Interviewer: The target is a PadR family transcriptional regulator from a Candidatus Bathyarchaeota archaeon: MPRGKRKSGRLQVFKGREAKLNSAIFHILALKGPQTIYDIHKQVKTRRRLRHVRYATVNKRVRTLEKSGYVKKIGVKKTKAGFKASIYELTARAYLAVLLSQINMDRFLEEAEDDTVLSALAALSSAAQLLSMDRKS

The starting binder is a nanobody: QVQLVESGGALVQPGGSLRLSCAASGFPLEFLIVRWYRQAPGKEREWVAGMLGESGITSYEDSVKGRFTISRDDARNTVYLQMNSLKPEDTAVYYCNVYVDHQYWGQGTQVTVSS

This is the structural model for those sequences.
């Protein structure tokens, strides 16, 4: 059995050499909503450690995240030149991964009242059921 | 069912301040990614600010940085947008938005900045 080197608590997608770019992509999509790869590339370059990242690198990373189930294509839009560009959004899996990586779960569990915790569970169940019925809110 | 109700929009003079509220129900705020958008007449809806749940990580559109501040009150399950140093170009309908697995939108609240 291999011996662990660290007690990180982070998901595998946030570890390793691509973690910085993966995290940037996830935060951009979480905070700003659906984006094209062009838009993602422009925004990741505003980060100091990513200012030199090439478009092709971001494109490959987004496509890999799509194959891994962390982002999904939700549509297209036309560019100024008339070409179609895919619009990407986080999957529910990635949405949860971002929130869990940002929430101090120990503090939430220690400080939240029982009815708050139960309300969170009920809300998640209700949202999933409502969306499976294709109902408008 | 996630429901969002924006409030606090008003007519204010240039240089004034206003605080918008977005009350969320049906989902605890700690598990929501909350965004503010605005739409001026005849223009596309544009992103203004976003906040990750409990962590409070925020991001702002360049034209509002330093003037607008997003915050929250978990006890009221409500997100706020504090708008200072308002300019006529801030005139728009402001929308609260959350993502769970789909985009959820409120009805919007009108902000008008005029002398």
């Amino acid at each position: 059995m291999p011996r662990g080197k660290r007690k990180s608590g982070r998901l595998q997608v946030f570890k390793g050499r691509e973690a910085k770019l993966n995290s940037a992509i996830f935060h951009i999509l979480a905070l700003k909503g659906p984006q094209t790869i062009y838009d993602i590339h422009k925004q990741v370059k505003t980060r100091r450690r990513l200012r030199h990242v090439r478009y092709a690198t971001v494109n490959k990373r987004v496509r890999t995240l799509e194959k891994s189930g962390y982002v999904k294509k939700i549509g297209v839009k036309k560019t100024k030149a008339g070409f179609k560009a895919s619009i990407y959004e986080l999957t529910a899996r990635a949405y949860l991964a971002v929130l869990l990586s940002q929430i101090n779960m120990d503090r939430f569990l220690e400080e939240a009242e029982d009815d708050t915790v139960l309300s969170a569970l009920a809300a998640l169940s209700s949202a999933a059921q409502l969306l499976s019925m294709d109902r408008k809110s | 069912q996630v429901q969002l109700v924006e409030s606090g929009g008003a007519l204010v003079q240039p240089g004034g301040s206003l605080r918008l509220s977005c009350a969320a129900s049906g989902f605890p705020l700690e598990f929501l990614i909350v965004r503010w958008y605005r739409q001026a007449p005849g223009k596309e809806r544009e992103w203004v600010a976003g906040m990750l749940g409990e962590s409070g990580i925020t991001s702002y559109e360049d034209s509002v940085k330093g003037r607008f501040t997003i915050s929250r009150d978990d006890a009221r399950n409500t997100v706020y947008l504090q708008m200072n140093s308002l300019k006529p170009e801030d005139t728009a309908v402001y929308y609260c938005n959350v993502y769970v697995d789909h985009q959820y939108w409120g009805q919007g609240t009108q902000v008008t900045v005029s002398s």

Where do they meet?

Designer: Mostly along target helices. The nanobody's CDR1 loop covers a hydrophobic surface including target Tyr95, Leu99 and Phe108, while binder Arg35, Tyr37 and Trp47 hydrogen-bond to the target backbone from Leu29 to Lys32. CDR2 lies beside target Gln102, and CDR3 near Glu89. Numbering is sequential along each chain, with no antibody scheme. All structures and outcomes here are computed predictions, and none is measured.

Interviewer: What does I33V+D101G, in CDR1 and CDR3, do?

Designer: It ranks level with the start. The smaller Val33 keeps target Ala30 and Tyr95, adds a backbone hydrogen bond to the latter and loses Leu99. Gly101 largely releases target Leu131. New contacts elsewhere may offset the losses, and neither substitution is kept.

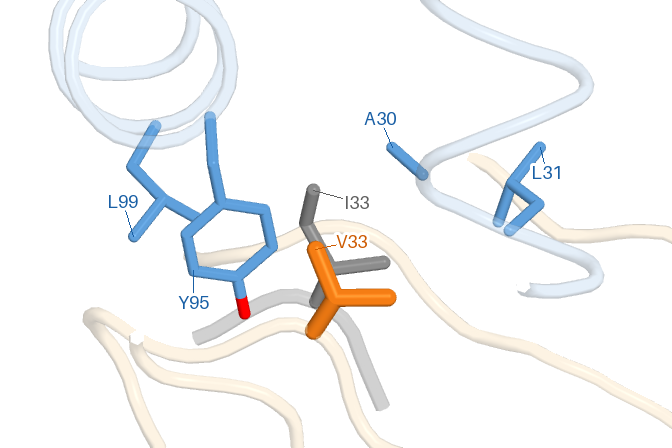
I33V, with the old side chain gray, the new one orange, and target Ala30, Leu31, Tyr95 and Leu99 blue. The close-ups each come from a single predicted structure, whose polar contacts are dashed; the text goes by what most predictions agree on, which may be fewer bonds.

Interviewer: And S55H, in CDR2?

Designer: Predicted affinity is essentially unchanged. Serine rests against target Gln102, whereas histidine only grazes it, so the ring seems to add nothing. Serine stays.

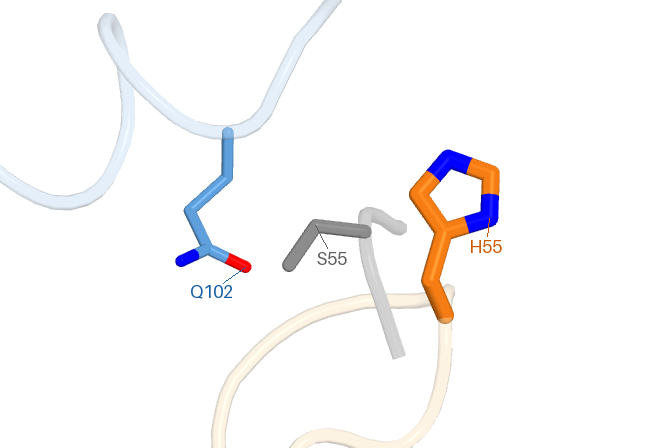
S55H beside target Gln102.

Interviewer: How about Y99R, in CDR3?

Designer: The calculation has no real preference, so tyrosine remains. Arginine still touches target Tyr95 and turns packing against Glu89 into a salt bridge, but approaches the positive target Lys72. Repulsion and contacts lost elsewhere may cancel the gain.

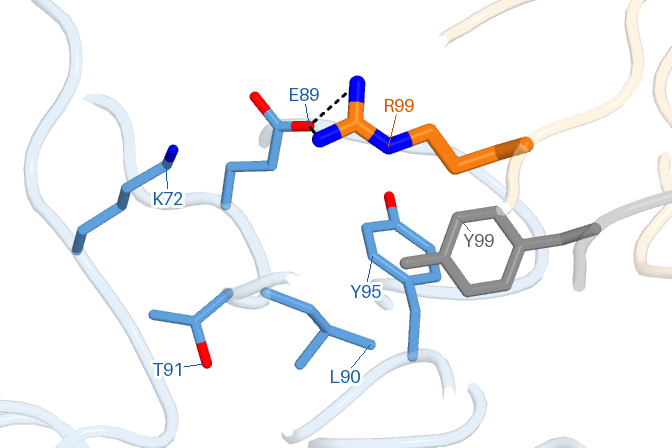
Y99R with target Lys72, Glu89 and Tyr95.

Interviewer: What happens with R35L+S55G?

Designer: This candidate ranks far worse, with no reliable binding geometry. Leucine cannot reproduce arginine's side-chain hydrogen bonds to the backbone of target Leu29 and Ala30, and glycine removes the side chain beside target Gln102. Either could contribute.

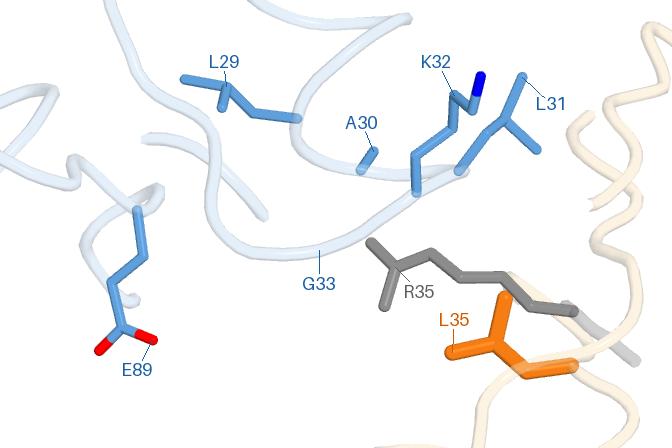
R35L near target Leu29, Ala30, Leu31 and Lys32.

Interviewer: And P28H, in CDR1?

Designer: It comes out about even in the prediction. Proline's contact with target Ala120 gives way to a glancing one with Ala123, while CDR3 gains contacts that may compensate. The starting sequence is still the current lead.

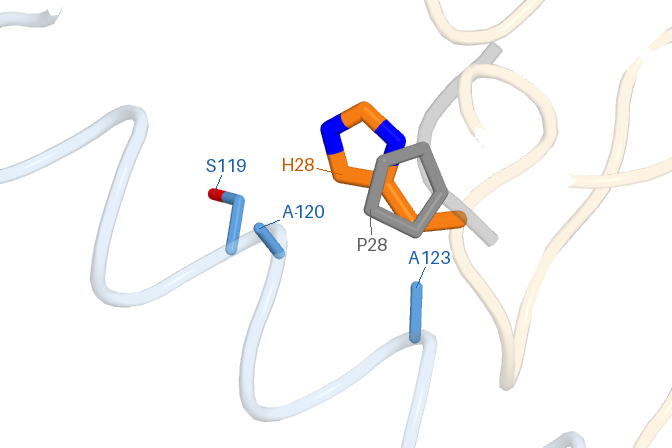
P28H with target Ser119, Ala120 and Ala123.

Interviewer: What about R35M+E54L?

Designer: The pair is strongly disfavored by the calculation, and its placement is uncertain. Methionine is long like arginine but lacks its hydrogen-bond donors. Leucine replaces the CDR2 glutamate that bonds to the backbone of target Asn104, so the two effects can't be separated.

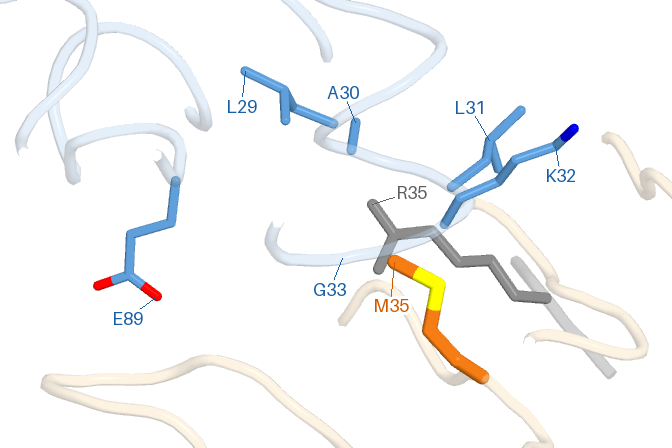
R35M with target Leu29 through Gly33.

Interviewer: And R35H alone?

Designer: Predicted affinity decreases sharply, and no dependable complex emerges. This isolates binder position 35. Histidine can donate hydrogen bonds, but probably lacks the reach and steady positive charge that suit arginine to the target's backbone carbonyls.

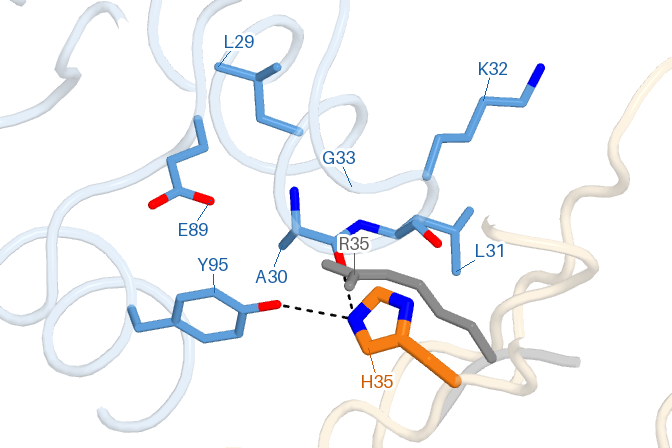
R35H with target Leu29, Ala30 and Tyr95.

Interviewer: What does G53P do in CDR2?

Designer: It comes out ahead in the prediction and becomes the current lead. Glycine hardly reaches target Leu99, whereas proline's ring settles against Gln102 and Ile103. The added surface, and perhaps a stiffer loop, seem to outweigh some packing lost elsewhere.

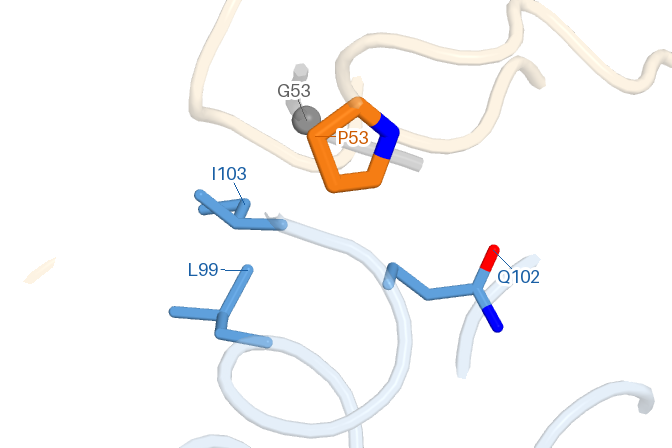
G53P with target Leu99, Gln102 and Ile103.

Interviewer: And I33V on that background?

Designer: It ranks better and is carried forward. Valine keeps target Ala30 and Tyr95 but withdraws from Val98 and Leu99. Binder Phe31 and Pro53 now meet that leucine, and binder Ser55 hydrogen-bonds to target Gln102, so a smaller residue may let its neighbors settle. The earlier tie includes D101G and lacks Pro53, and either difference could matter.

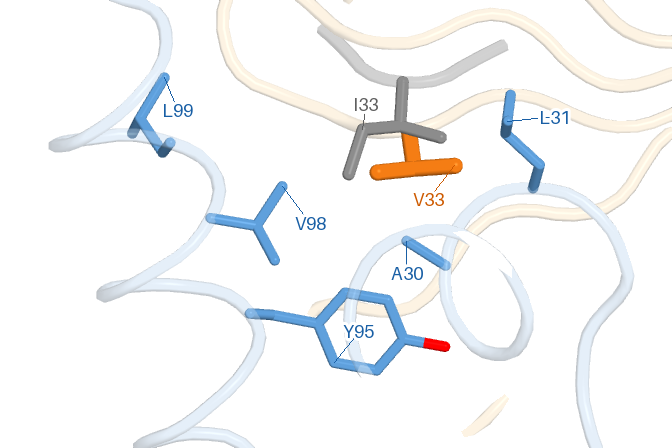
I33V with target Ala30, Tyr95, Val98 and Leu99.

Interviewer: How does R35Y fare?

Designer: It falls far behind in the prediction, with no trustworthy arrangement. In the current lead, arginine bonds to target Tyr95 as well as the Leu29 and Ala30 backbone. A rigid ring with one hydroxyl presumably cannot replace that network.

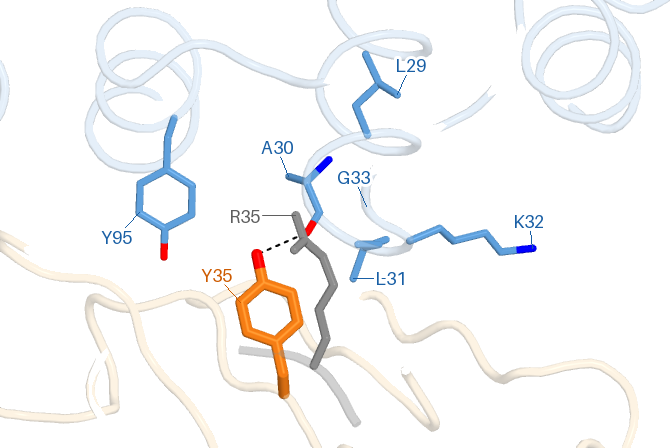
R35Y among target Leu29, Ala30, Gly33 and Tyr95.

Interviewer: And G50N, in CDR2?

Designer: It is computed to be highly unfavorable. Glycine just brushes target Leu31, and there may be no room for a side chain. Without a credible modelled complex for asparagine, that remains a guess.

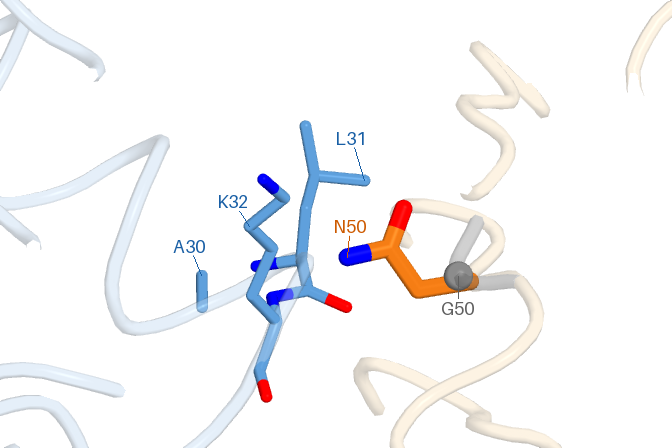
G50N overlaid on the earlier design's pose, with target Ala30, Leu31 and Lys32.

Interviewer: What about L52F+V100A, in CDR2 and CDR3?

Designer: That candidate ranks much worse. Phenylalanine keeps leucine's contacts with target His27 and Leu31 and adds Ala30, Val98 and Gln102, while alanine gives up a faint touch on target Ala92. However, binder Arg35 loses its bond to target Tyr95, and binder Phe31 and Trp47 lose packing. The ring may displace its neighbors, though V100A could share responsibility.

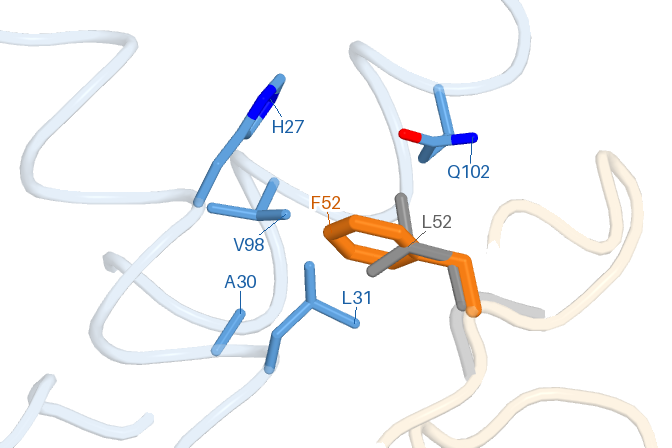
L52F, with the old binder overlaid on the new pose, beside target His27, Leu31, Val98 and Gln102.

Interviewer: And E30Q+F31L, in CDR1?

Designer: Predicted affinity increases, and both join the current lead. Binder Glu30 only skims target Thr116, but the neutral glutamine lies against Phe108. The binder's new Leu31 keeps target Leu99 and also reaches Phe108, while binder Pro28 gains target Ser119 and Ala120. Better coverage of this largely nonpolar patch is a plausible reason, with the credit belonging to the pair.

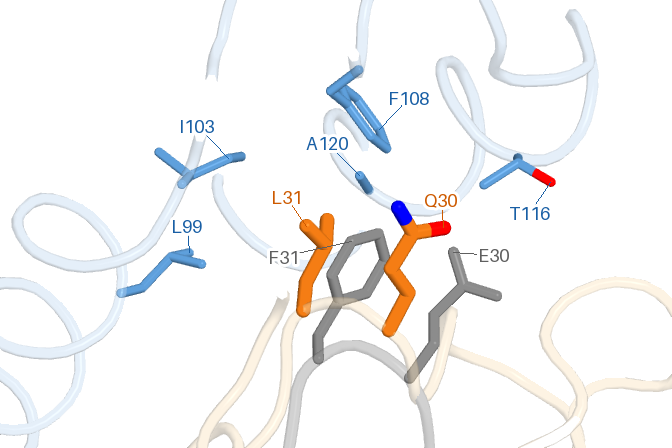
E30Q+F31L with target Leu99, Phe108, Thr116 and Ala120.

Interviewer: What comes of S55V+D101P?

Designer: It is disfavored by the calculation. Valine has no hydroxyl to continue serine's hydrogen bond with target Gln102. Proline trades aspartate's contact with target Ala127 for Ala92, and binder Leu31 loses target Leu99. The missing bond may matter, but neither substitution is isolated.

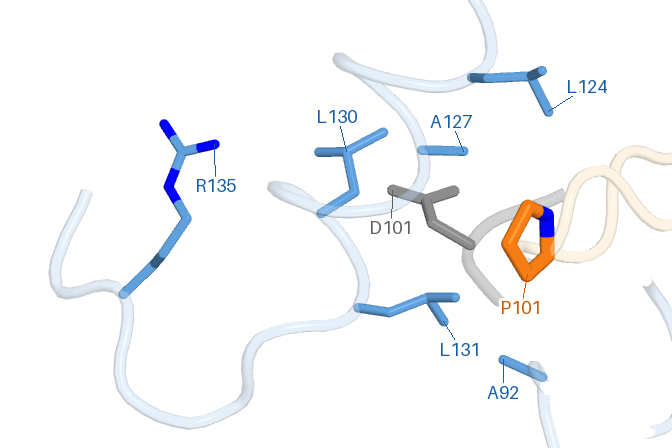
D101P with target Ala92, Leu124 and Ala127.

Interviewer: And L52P?

Designer: It comes out behind in the prediction. Leucine spans target His27, Leu31 and Gln102, whereas proline retains only the target's Leu31. It is probably too short, and may constrain the loop awkwardly beside binder Pro53.

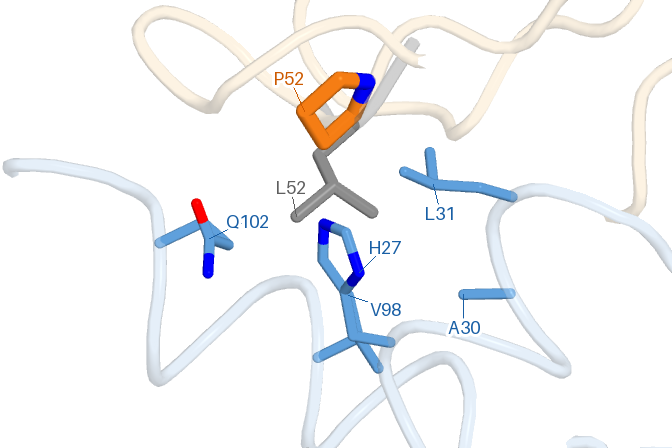
L52P with target His27, Leu31 and Gln102.

Interviewer: How about R35Q?

Designer: Predicted affinity decreases steeply, and the binder has no well-defined placement. Glutamine offers hydrogen-bond donors but is shorter and neutral, so it likely cannot bridge target Leu29, Ala30 and Tyr95 as arginine does.

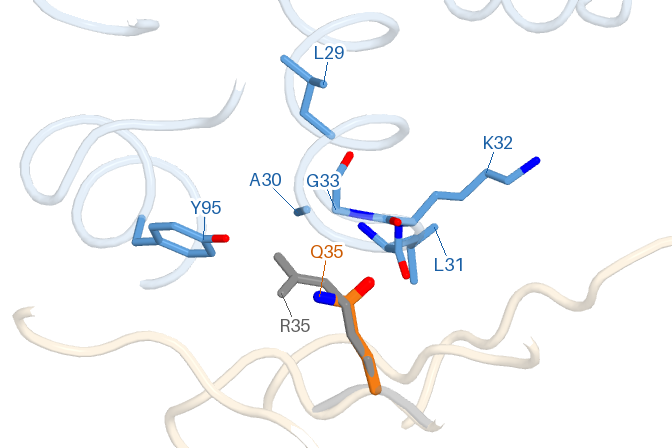
R35Q overlaid on the earlier design's pose, with target Leu29, Ala30 and Tyr95.

Interviewer: And E54R+D101R?

Designer: It ranks worse. Binder Glu54 forms a salt bridge with target Arg107, which arginine forfeits while keeping Ile103 and adding Phe108. Binder position 101 shifts from target Ala127 to Met133, and CDR1 loses packing. The lost charge pairing is a likely contributor, though both reversals could count.

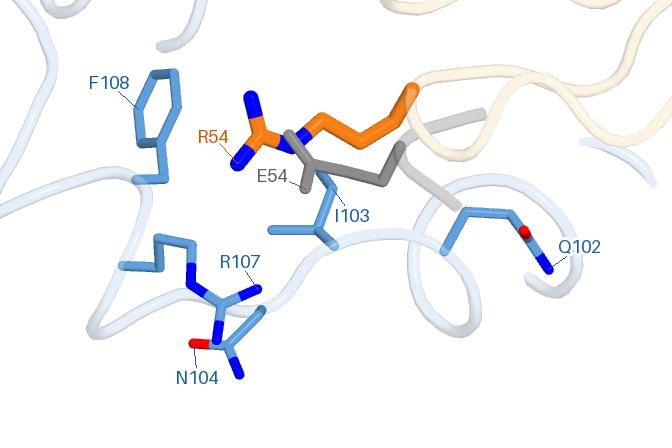
E54R with target Ile103, Arg107 and Phe108.

Interviewer: Which design ranks best overall?

Designer: The one carrying E30Q+F31L+I33V+G53P. It ranks far better than the start, with moderate confidence in its predicted interface: QVQLVESGGALVQPGGSLRLSCAASGFPLQLLVVRWYRQAPGKEREWVAGMLPESGITSYEDSVKGRFTISRDDARNTVYLQMNSLKPEDTAVYYCNVYVDHQYWGQGTQVTVSS

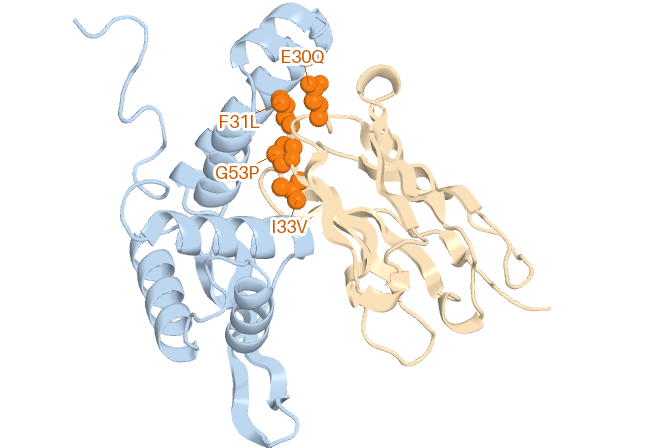
The whole final complex, with the target pale blue, the binder pale orange and side chains differing from the start as orange spheres.

Interviewer: So what does this target want from a binder?

Designer: The predictions most clearly favor arginine at binder position 35, bonded to target Tyr95 and the backbone of Leu29 and Ala30. Every candidate replacing it ranks far worse. The binder's framework residues Tyr37 and Trp47 extend that backbone recognition, and nearby position 50 does better as glycine than asparagine.

Across the hydrophobic surface, they favor moderately sized binder side chains: Val33 against target Ala30 and Tyr95, Pro53 against target Val98 and Leu99, and the Gln30 and Leu31 pair against target Phe108. Binder position 52 suits leucine, since proline covers less and phenylalanine, at least with V100A, ranks far worse despite touching more.

At the polar edge, they favor keeping binder Ser55 for target Gln102 and acidic Glu54 for target Arg107, although that evidence comes mainly from paired substitutions. They suggest avoiding positive charge beside that arginine, and any added bulk that gains contacts at the expense of the binder's Arg35 network.